Scientist: The target is an HMA domain-containing protein: MLSFLKKSKSANNEIIKLKISGMHCNSCSLNIENELEDLPGVVEANVHYAKSEATINFDPEKVKPAKIKSVIEKLGYQV

The starting nanobody, numbered sequentially along its chain, is: QVQLQESGGGLVQPGGSLRLSCAASGTSYYIDRGGWYRQAPGKERELVASIHSDGSTNYAESVEGRFTISRDNVKNTLYLQMNSLKPEDTAMYYCRDRGTKSWGQGTQVTVSS

Co-folded model of the target and the binder:
Amino acid sequence: MLSFLKKSKSANNEIIKLKISGMHCNSCSLNIENELEDLPGVVEANVHYAKSEATINFDPEKVKPAKIKSVIEKLGYQV
Amino acid sequence: QVQLQESGGGLVQPGGSLRLSCAASGTSYYIDRGGWYRQAPGKERELVASIHSDGSTNYAESVEGRFTISRDNVKNTLYLQMNSLKPEDTAMYYCRDRGTKSWGQGTQVTVSS
């Protein structure tokens, strides 16, 4: 039995880390997480307020880093 | 595919505590990434607490220090411990499995004397 076939098929997901300027509170990081995870192709966004950093797990077939950065910038932050 | 059921809401006095539970159903499934949202009358639904795949948590400023999100992967349940409740915490509370984007049906929390 191929044990790895019990899980979903592998995705070619990538992880990027982005430095984010302009966050002034924990609610800022929550809003960024929420908006990024609603973006098609983003699997998980973990936004760490104190480090000013986001770690984004995404499917490069569905979304590119430029789009991820543009969503953050439209929310009023700098990457 | 996953079904979520919230419980633990109710009427409580200011300063009181409630613990919300969100039970996930499905074979061998657990909430890897979870969130609690709330919607007060006339307001948009807002994310108030999140728990990530690595176990780290994040909170809205209005609830930080008072609310604690946690999960129990054996019971397949997401929790929200709410302490020092205020009238402005009155809302319908929804859990969400952020991996599957599934929502619960909601549980009402009412904080009033």

Colleague: All structures and outcomes here come from prediction, with nothing measured.

Scientist: What does R98Y, in the binder's CDR3, do?

Colleague: It ranks far worse than the start, our reference. Arg98 forms salt bridges with the target's Glu33 and Glu37. Tyrosine lacks that positive charge, which may be why no reliable pose emerges.

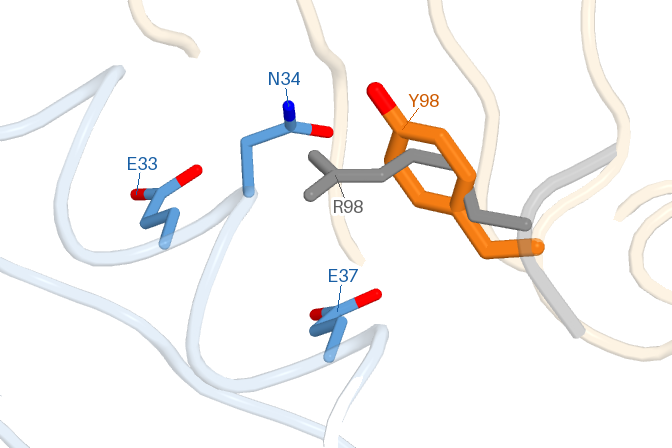
R98Y overlaid on the earlier pose near target Glu33 and Glu37, with the old side chain gray, the new orange and target residues blue. Here and below, any dashes link polar atoms that lie close in one sampled model; the text counts only contacts that most of the models share.

Scientist: And R98P?

Colleague: The calculation strongly disfavors it, leaving the pose uncertain. Proline cannot form those salt bridges and may also constrain the loop's backbone.

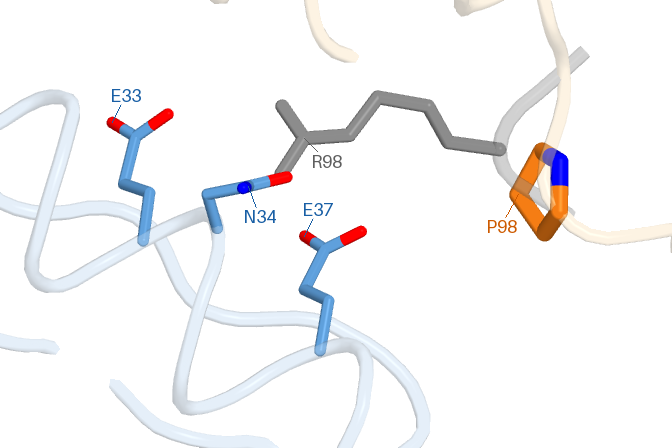
R98P overlaid on the earlier pose near target Glu33 and Glu37.

Scientist: What about R98K?

Colleague: It ranks about level, so the reference stays. Lysine keeps the salt bridge to the target's Glu37 and loses the one to Glu33, suggesting that one is enough here.

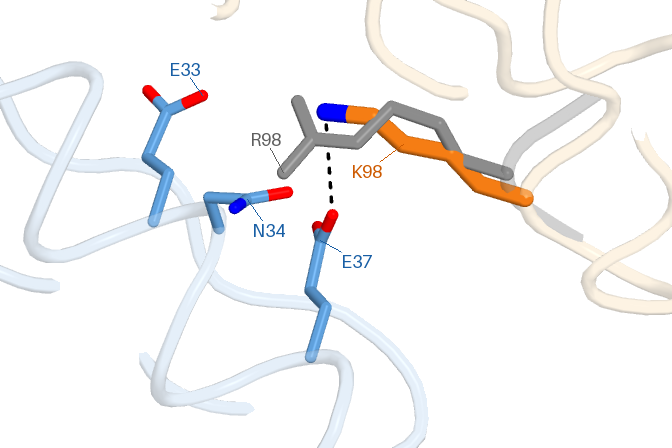
R98K beside target Glu33, Asn34 and Glu37.

Scientist: How do S50R, N58M and Y59T fare together in CDR2?

Colleague: Worse, with no dependable pose. In the reference, Ser50 and Asn58 both hydrogen-bond to the target's Glu33, and Asn58 also bonds to Ser29 and rests against Leu30. Tyr59 only grazes the target. Arginine may crowd the site and methionine lacks asparagine's polar amide, but their effects cannot be separated.

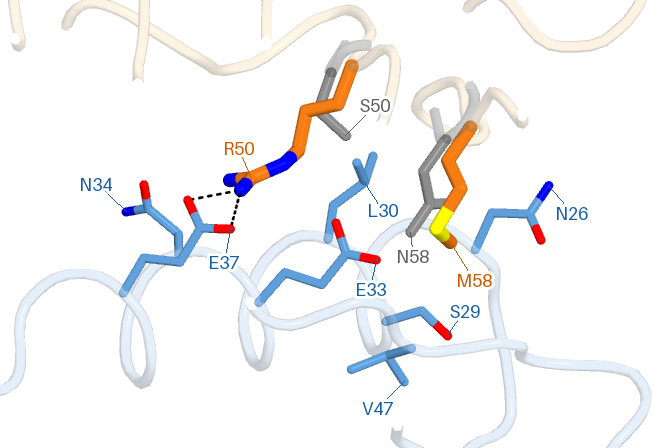
N58M and S50R near target Ser29, Leu30 and Glu33.

Scientist: What about R33V in CDR1, with D54H and Y59I in CDR2?

Colleague: That design is disfavored, and its placement is uncertain. The binder's Arg33 makes a salt bridge with the target's Glu37, hydrogen-bonds to the Val43 backbone and lies against Glu44. Valine's side chain can form neither polar link. Asp54 only brushes the target's Asn46, though its swap or Tyr59's could contribute.

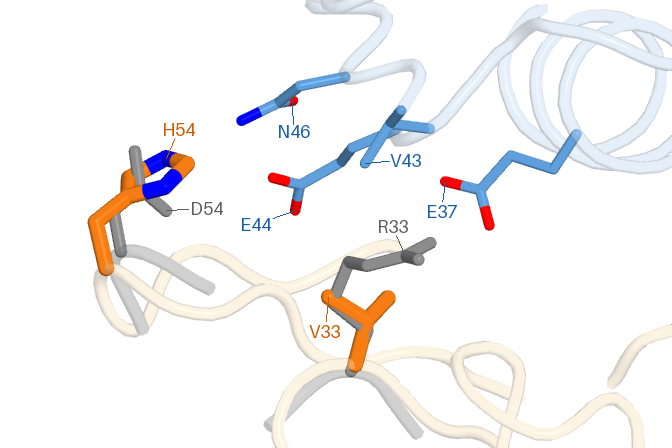
R33V and D54H overlaid on the earlier pose near target Glu37, Val43, Glu44 and Asn46.

Scientist: And R33T, D54V and Y59F?

Colleague: These also rank worse, without a trustworthy pose. Threonine can hydrogen-bond but may be too short to replace Arg33's contacts. Again, no swap is isolated.

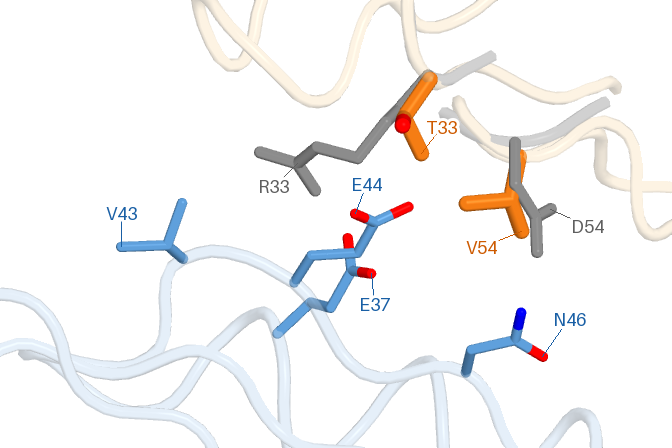
R33T and D54V overlaid on the earlier pose near target Glu37, Val43, Glu44 and Asn46.

Scientist: What does S56H do in CDR2?

Colleague: The calculation favors it, and it becomes the reference. Histidine keeps serine's hydrogen bond to the target's Asn46, while its ring adds packing against Asn46 and His48. The binder's Asp54 now bonds to Asn46 too. These gains seem to outweigh losing His52's packing against target Glu33 and Asn58's bond to target Ser29.

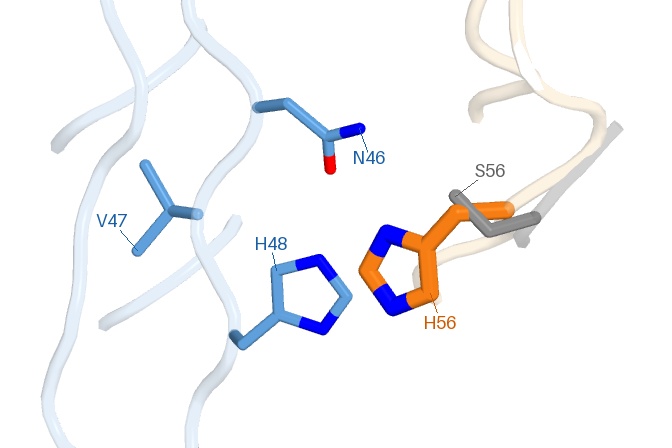
S56H beside target Asn46, Val47 and His48.

Scientist: From there, what about D54V, H56Y and Y59F?

Colleague: They rank far worse, and the pose is unresolved. Valine cannot keep Asp54's bond to the target's Asn46, and the longer tyrosine may not fit as His56 does. Disturbing both contacts is a plausible cause.

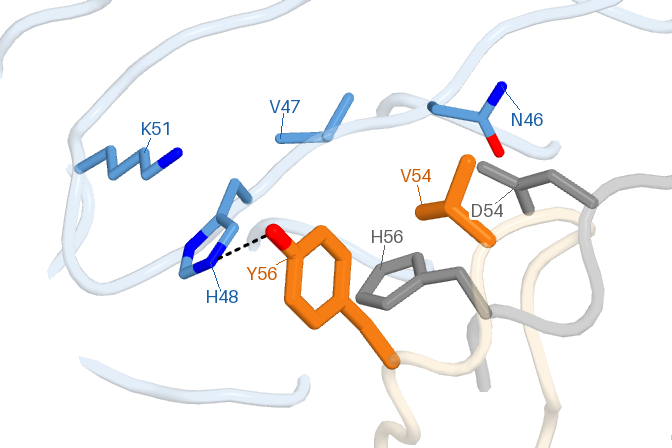
H56Y and D54V near target Asn46 and His48.

Scientist: And S53R, in the same loop?

Colleague: It is heavily disfavored, with no credible pose. Ser53 hydrogen-bonds to the target's Glu44 through both backbone and side chain. Arginine offers a complementary charge, but may be too large for such a close approach.

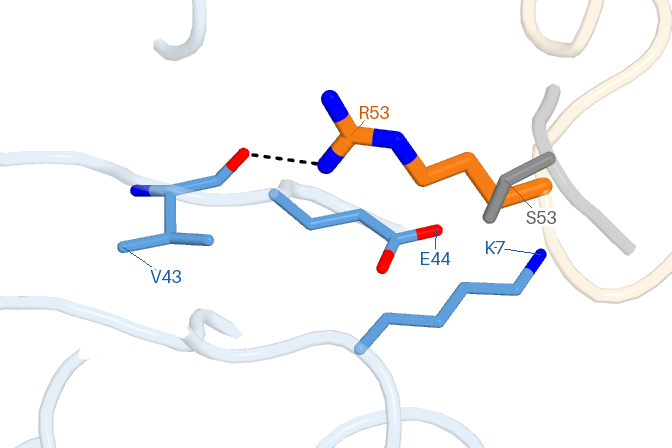
S53R near target Val43 and Glu44.

Scientist: What happens with R33H in CDR1, plus R98W and K101H in CDR3?

Colleague: This design ranks far better and becomes the reference. His33 trades arginine's salt bridge with the target's Glu37 for a hydrogen bond, keeping the Val43 backbone bond and Glu44 packing. Arg98, which in the previous reference lies against both target glutamates and pairs with Glu33, gives way to a tryptophan resting on Glu37. Position 101 only skims the target before and after. The binder's Tyr37 and His52 gain packing against target Asn34 and Glu33, respectively.

Closer packing may compensate for the lost charges, but no single swap earns the credit. Tyrosine at 98 fares differently in another background, so aromatic character alone is no explanation.

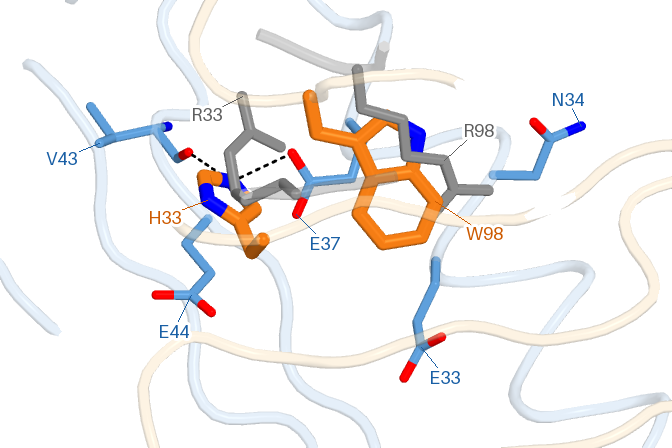
R33H and R98W beside target Glu33, Glu37, Val43 and Glu44.

Scientist: What about Y59S alone?

Colleague: The ranking is essentially unchanged, and the reference stays. Tyr59 grazes the target's Asn26, Ser27 and Leu30, and serine still brushes Asn26 and Leu30. The ring appears to contribute little.

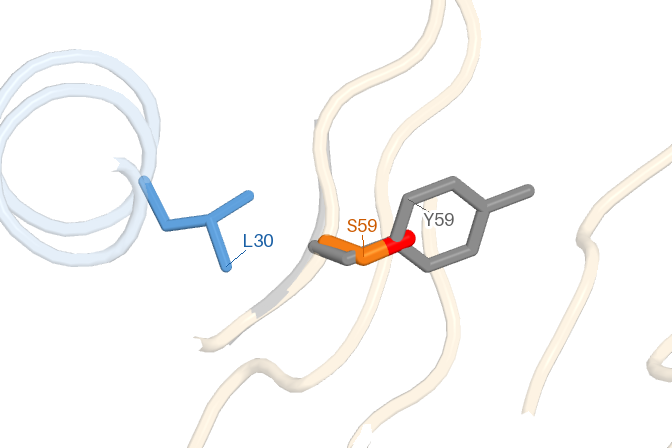
Y59S near target Leu30.

Scientist: And S53Y?

Colleague: It ranks worse. Tyrosine keeps the backbone bond to the target's Glu44 and lies against that residue, but loses the side-chain bond. Packing apparently cannot replace serine's well-placed hydroxyl.

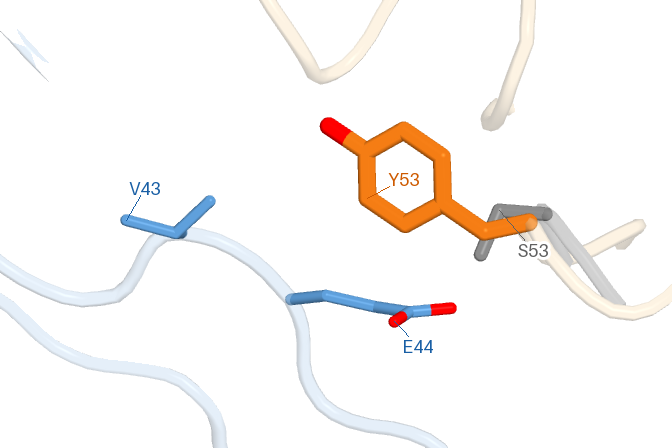
S53Y beside target Val43 and Glu44.

Scientist: How does R96M fare in CDR3?

Colleague: Far worse, with no settled pose. Arg96 forms a salt bridge with the target's Asp38. Methionine is long and flexible too, but neutral, so the charge pair probably matters.

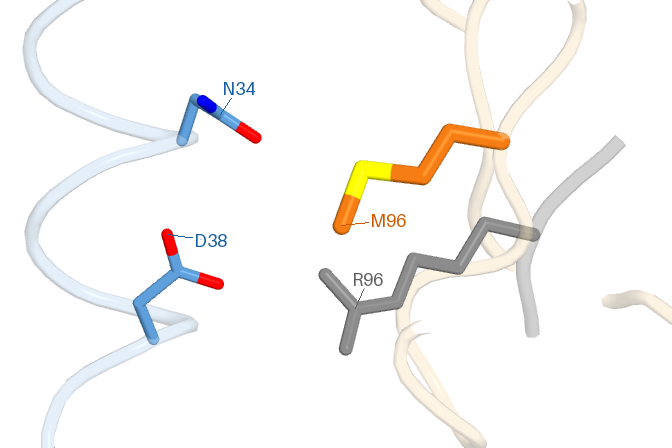
R96M near target Asn34 and Asp38.

Scientist: What about D54S?

Colleague: The calculation strongly disfavors it. Asp54's hydrogen bond to the target's Asn46 disappears, serine finds no lasting contact, and the pose shifts. Aspartate may help hold CDR2 in register.

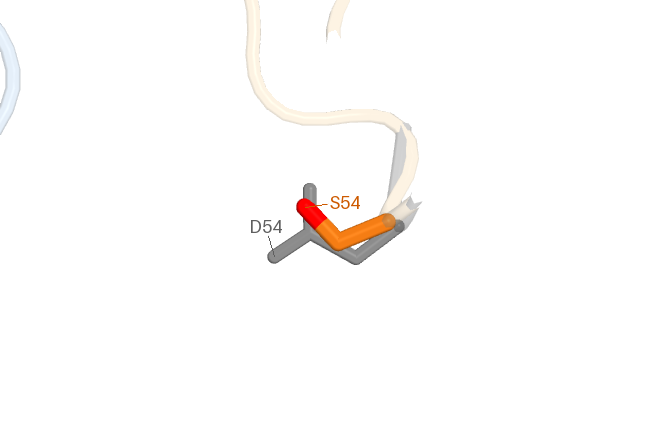
D54S, with the old binder overlaid on the new pose and no target residue close enough to draw.

Scientist: And H101R?

Colleague: That ranks far worse, and no convincing pose forms. His101 only brushes the target's Glu37 and Asp38, and arginine would seem to suit those acids. The contacts do not explain this result.

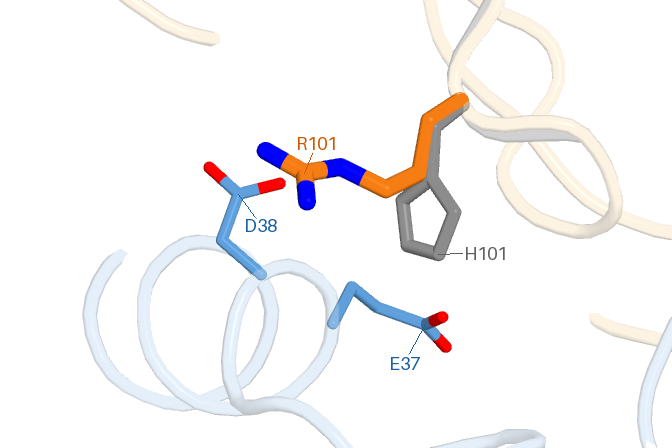
H101R overlaid on the earlier pose near target Glu37 and Asp38.

Scientist: What do N58V and Y59G in CDR2 do with T100V in CDR3?

Colleague: They are strongly disfavored, leaving the pose in doubt. Asn58 here rests against the target's Leu30 and hydrogen-bonds to Glu33 and the Val47 backbone, bonds that valine's side chain cannot make. Glycine might also loosen the binder's strand, while Thr100 has no stable contact to lose. The cause could be shared.

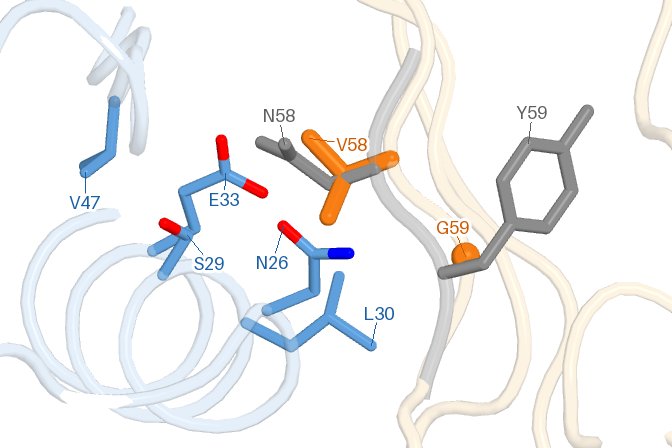
N58V and Y59G overlaid on the earlier pose near target Leu30, Glu33 and Val47.

Scientist: What about D54E, Y59F and G99A?

Colleague: The design ranks worse. Glutamate keeps Asp54's charge but loses its bond to the target's Asn46, hinting that length matters. Phe59 grazes the same residues as tyrosine, and Ala99 just reaches the target's Lys7, where glycine has no lasting contact. Position 54 is the likeliest cause, though it is not isolated.

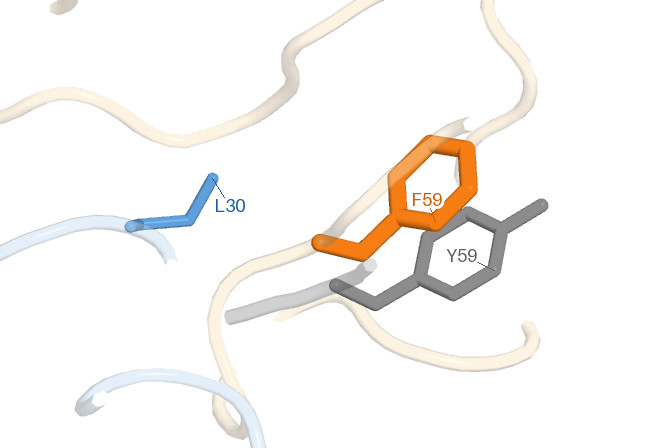
Y59F near target Leu30.

Scientist: And Y29M in CDR1, with G99M and T100F in CDR3?

Colleague: The calculation finds little difference, so the reference stays. None of the old residues has a stable target contact, nor does Met29. Met99 lies against the target's Lys7 and Lys9 and forms a backbone-to-backbone bond with Lys7, while Phe100 rests on Lys6. The binder's Trp98 and His101 also engage Lys7. This N-terminal stretch may be too flexible for added contacts to count.

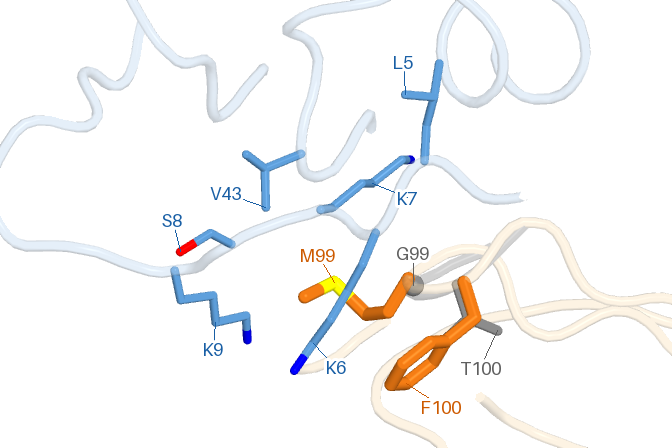
G99M and T100F beside target Lys6, Lys7 and Lys9.

Scientist: Which design is best overall?

Colleague: The one carrying R33H, S56H, R98W and K101H. It ranks far better than the start, with a confidently predicted interface. Its sequence is: QVQLQESGGGLVQPGGSLRLSCAASGTSYYIDHGGWYRQAPGKERELVASIHSDGHTNYAESVEGRFTISRDNVKNTLYLQMNSLKPEDTAMYYCRDWGTHSWGQGTQVTVSS

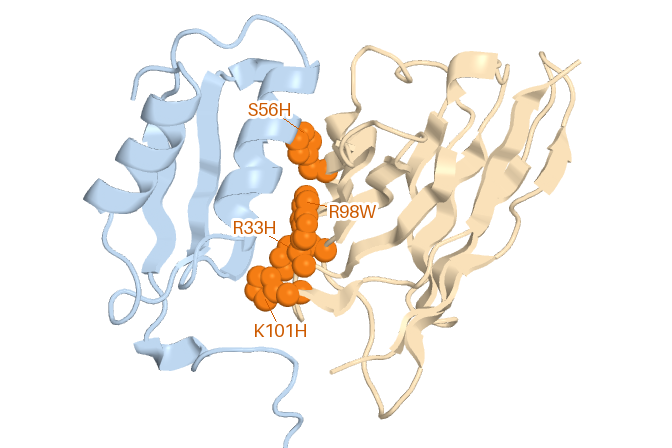
The final complex, with the target pale blue, the binder pale orange and side chains that differ from the start as orange spheres.

Scientist: So what does this target want from a binder?

Colleague: The predictions favor well-fitted polar contacts backed by packing. Along the target's acidic helix, keep the binder's positive Arg96 opposite Asp38, and hydrogen-bonding Ser50, His52 and Asn58 around Glu33. His33 and Trp98, favored as a set with His101, meet target Glu37 with a hydrogen bond and a broad ring. Framework Tyr37 and Leu47 cover the target's Leu30 and Asn34 region, while Glu61 and Glu64 bond to its Ser27 and Asn26.

Along the target's strand, the predictions favor a small hydroxyl at binder position 53 for Glu44, aspartate at 54 for Asn46, and histidine at 56 against Asn46 and His48. Position 59 tolerates serine, and extra contacts with the target's N-terminus bring no evident gain. Avoid bulk at 53, replacing Asp54, neutralizing Arg96 and proline at 98. Nor is positive charge automatically favored on this acidic surface: arginine at either 53 or 101 ranks far worse.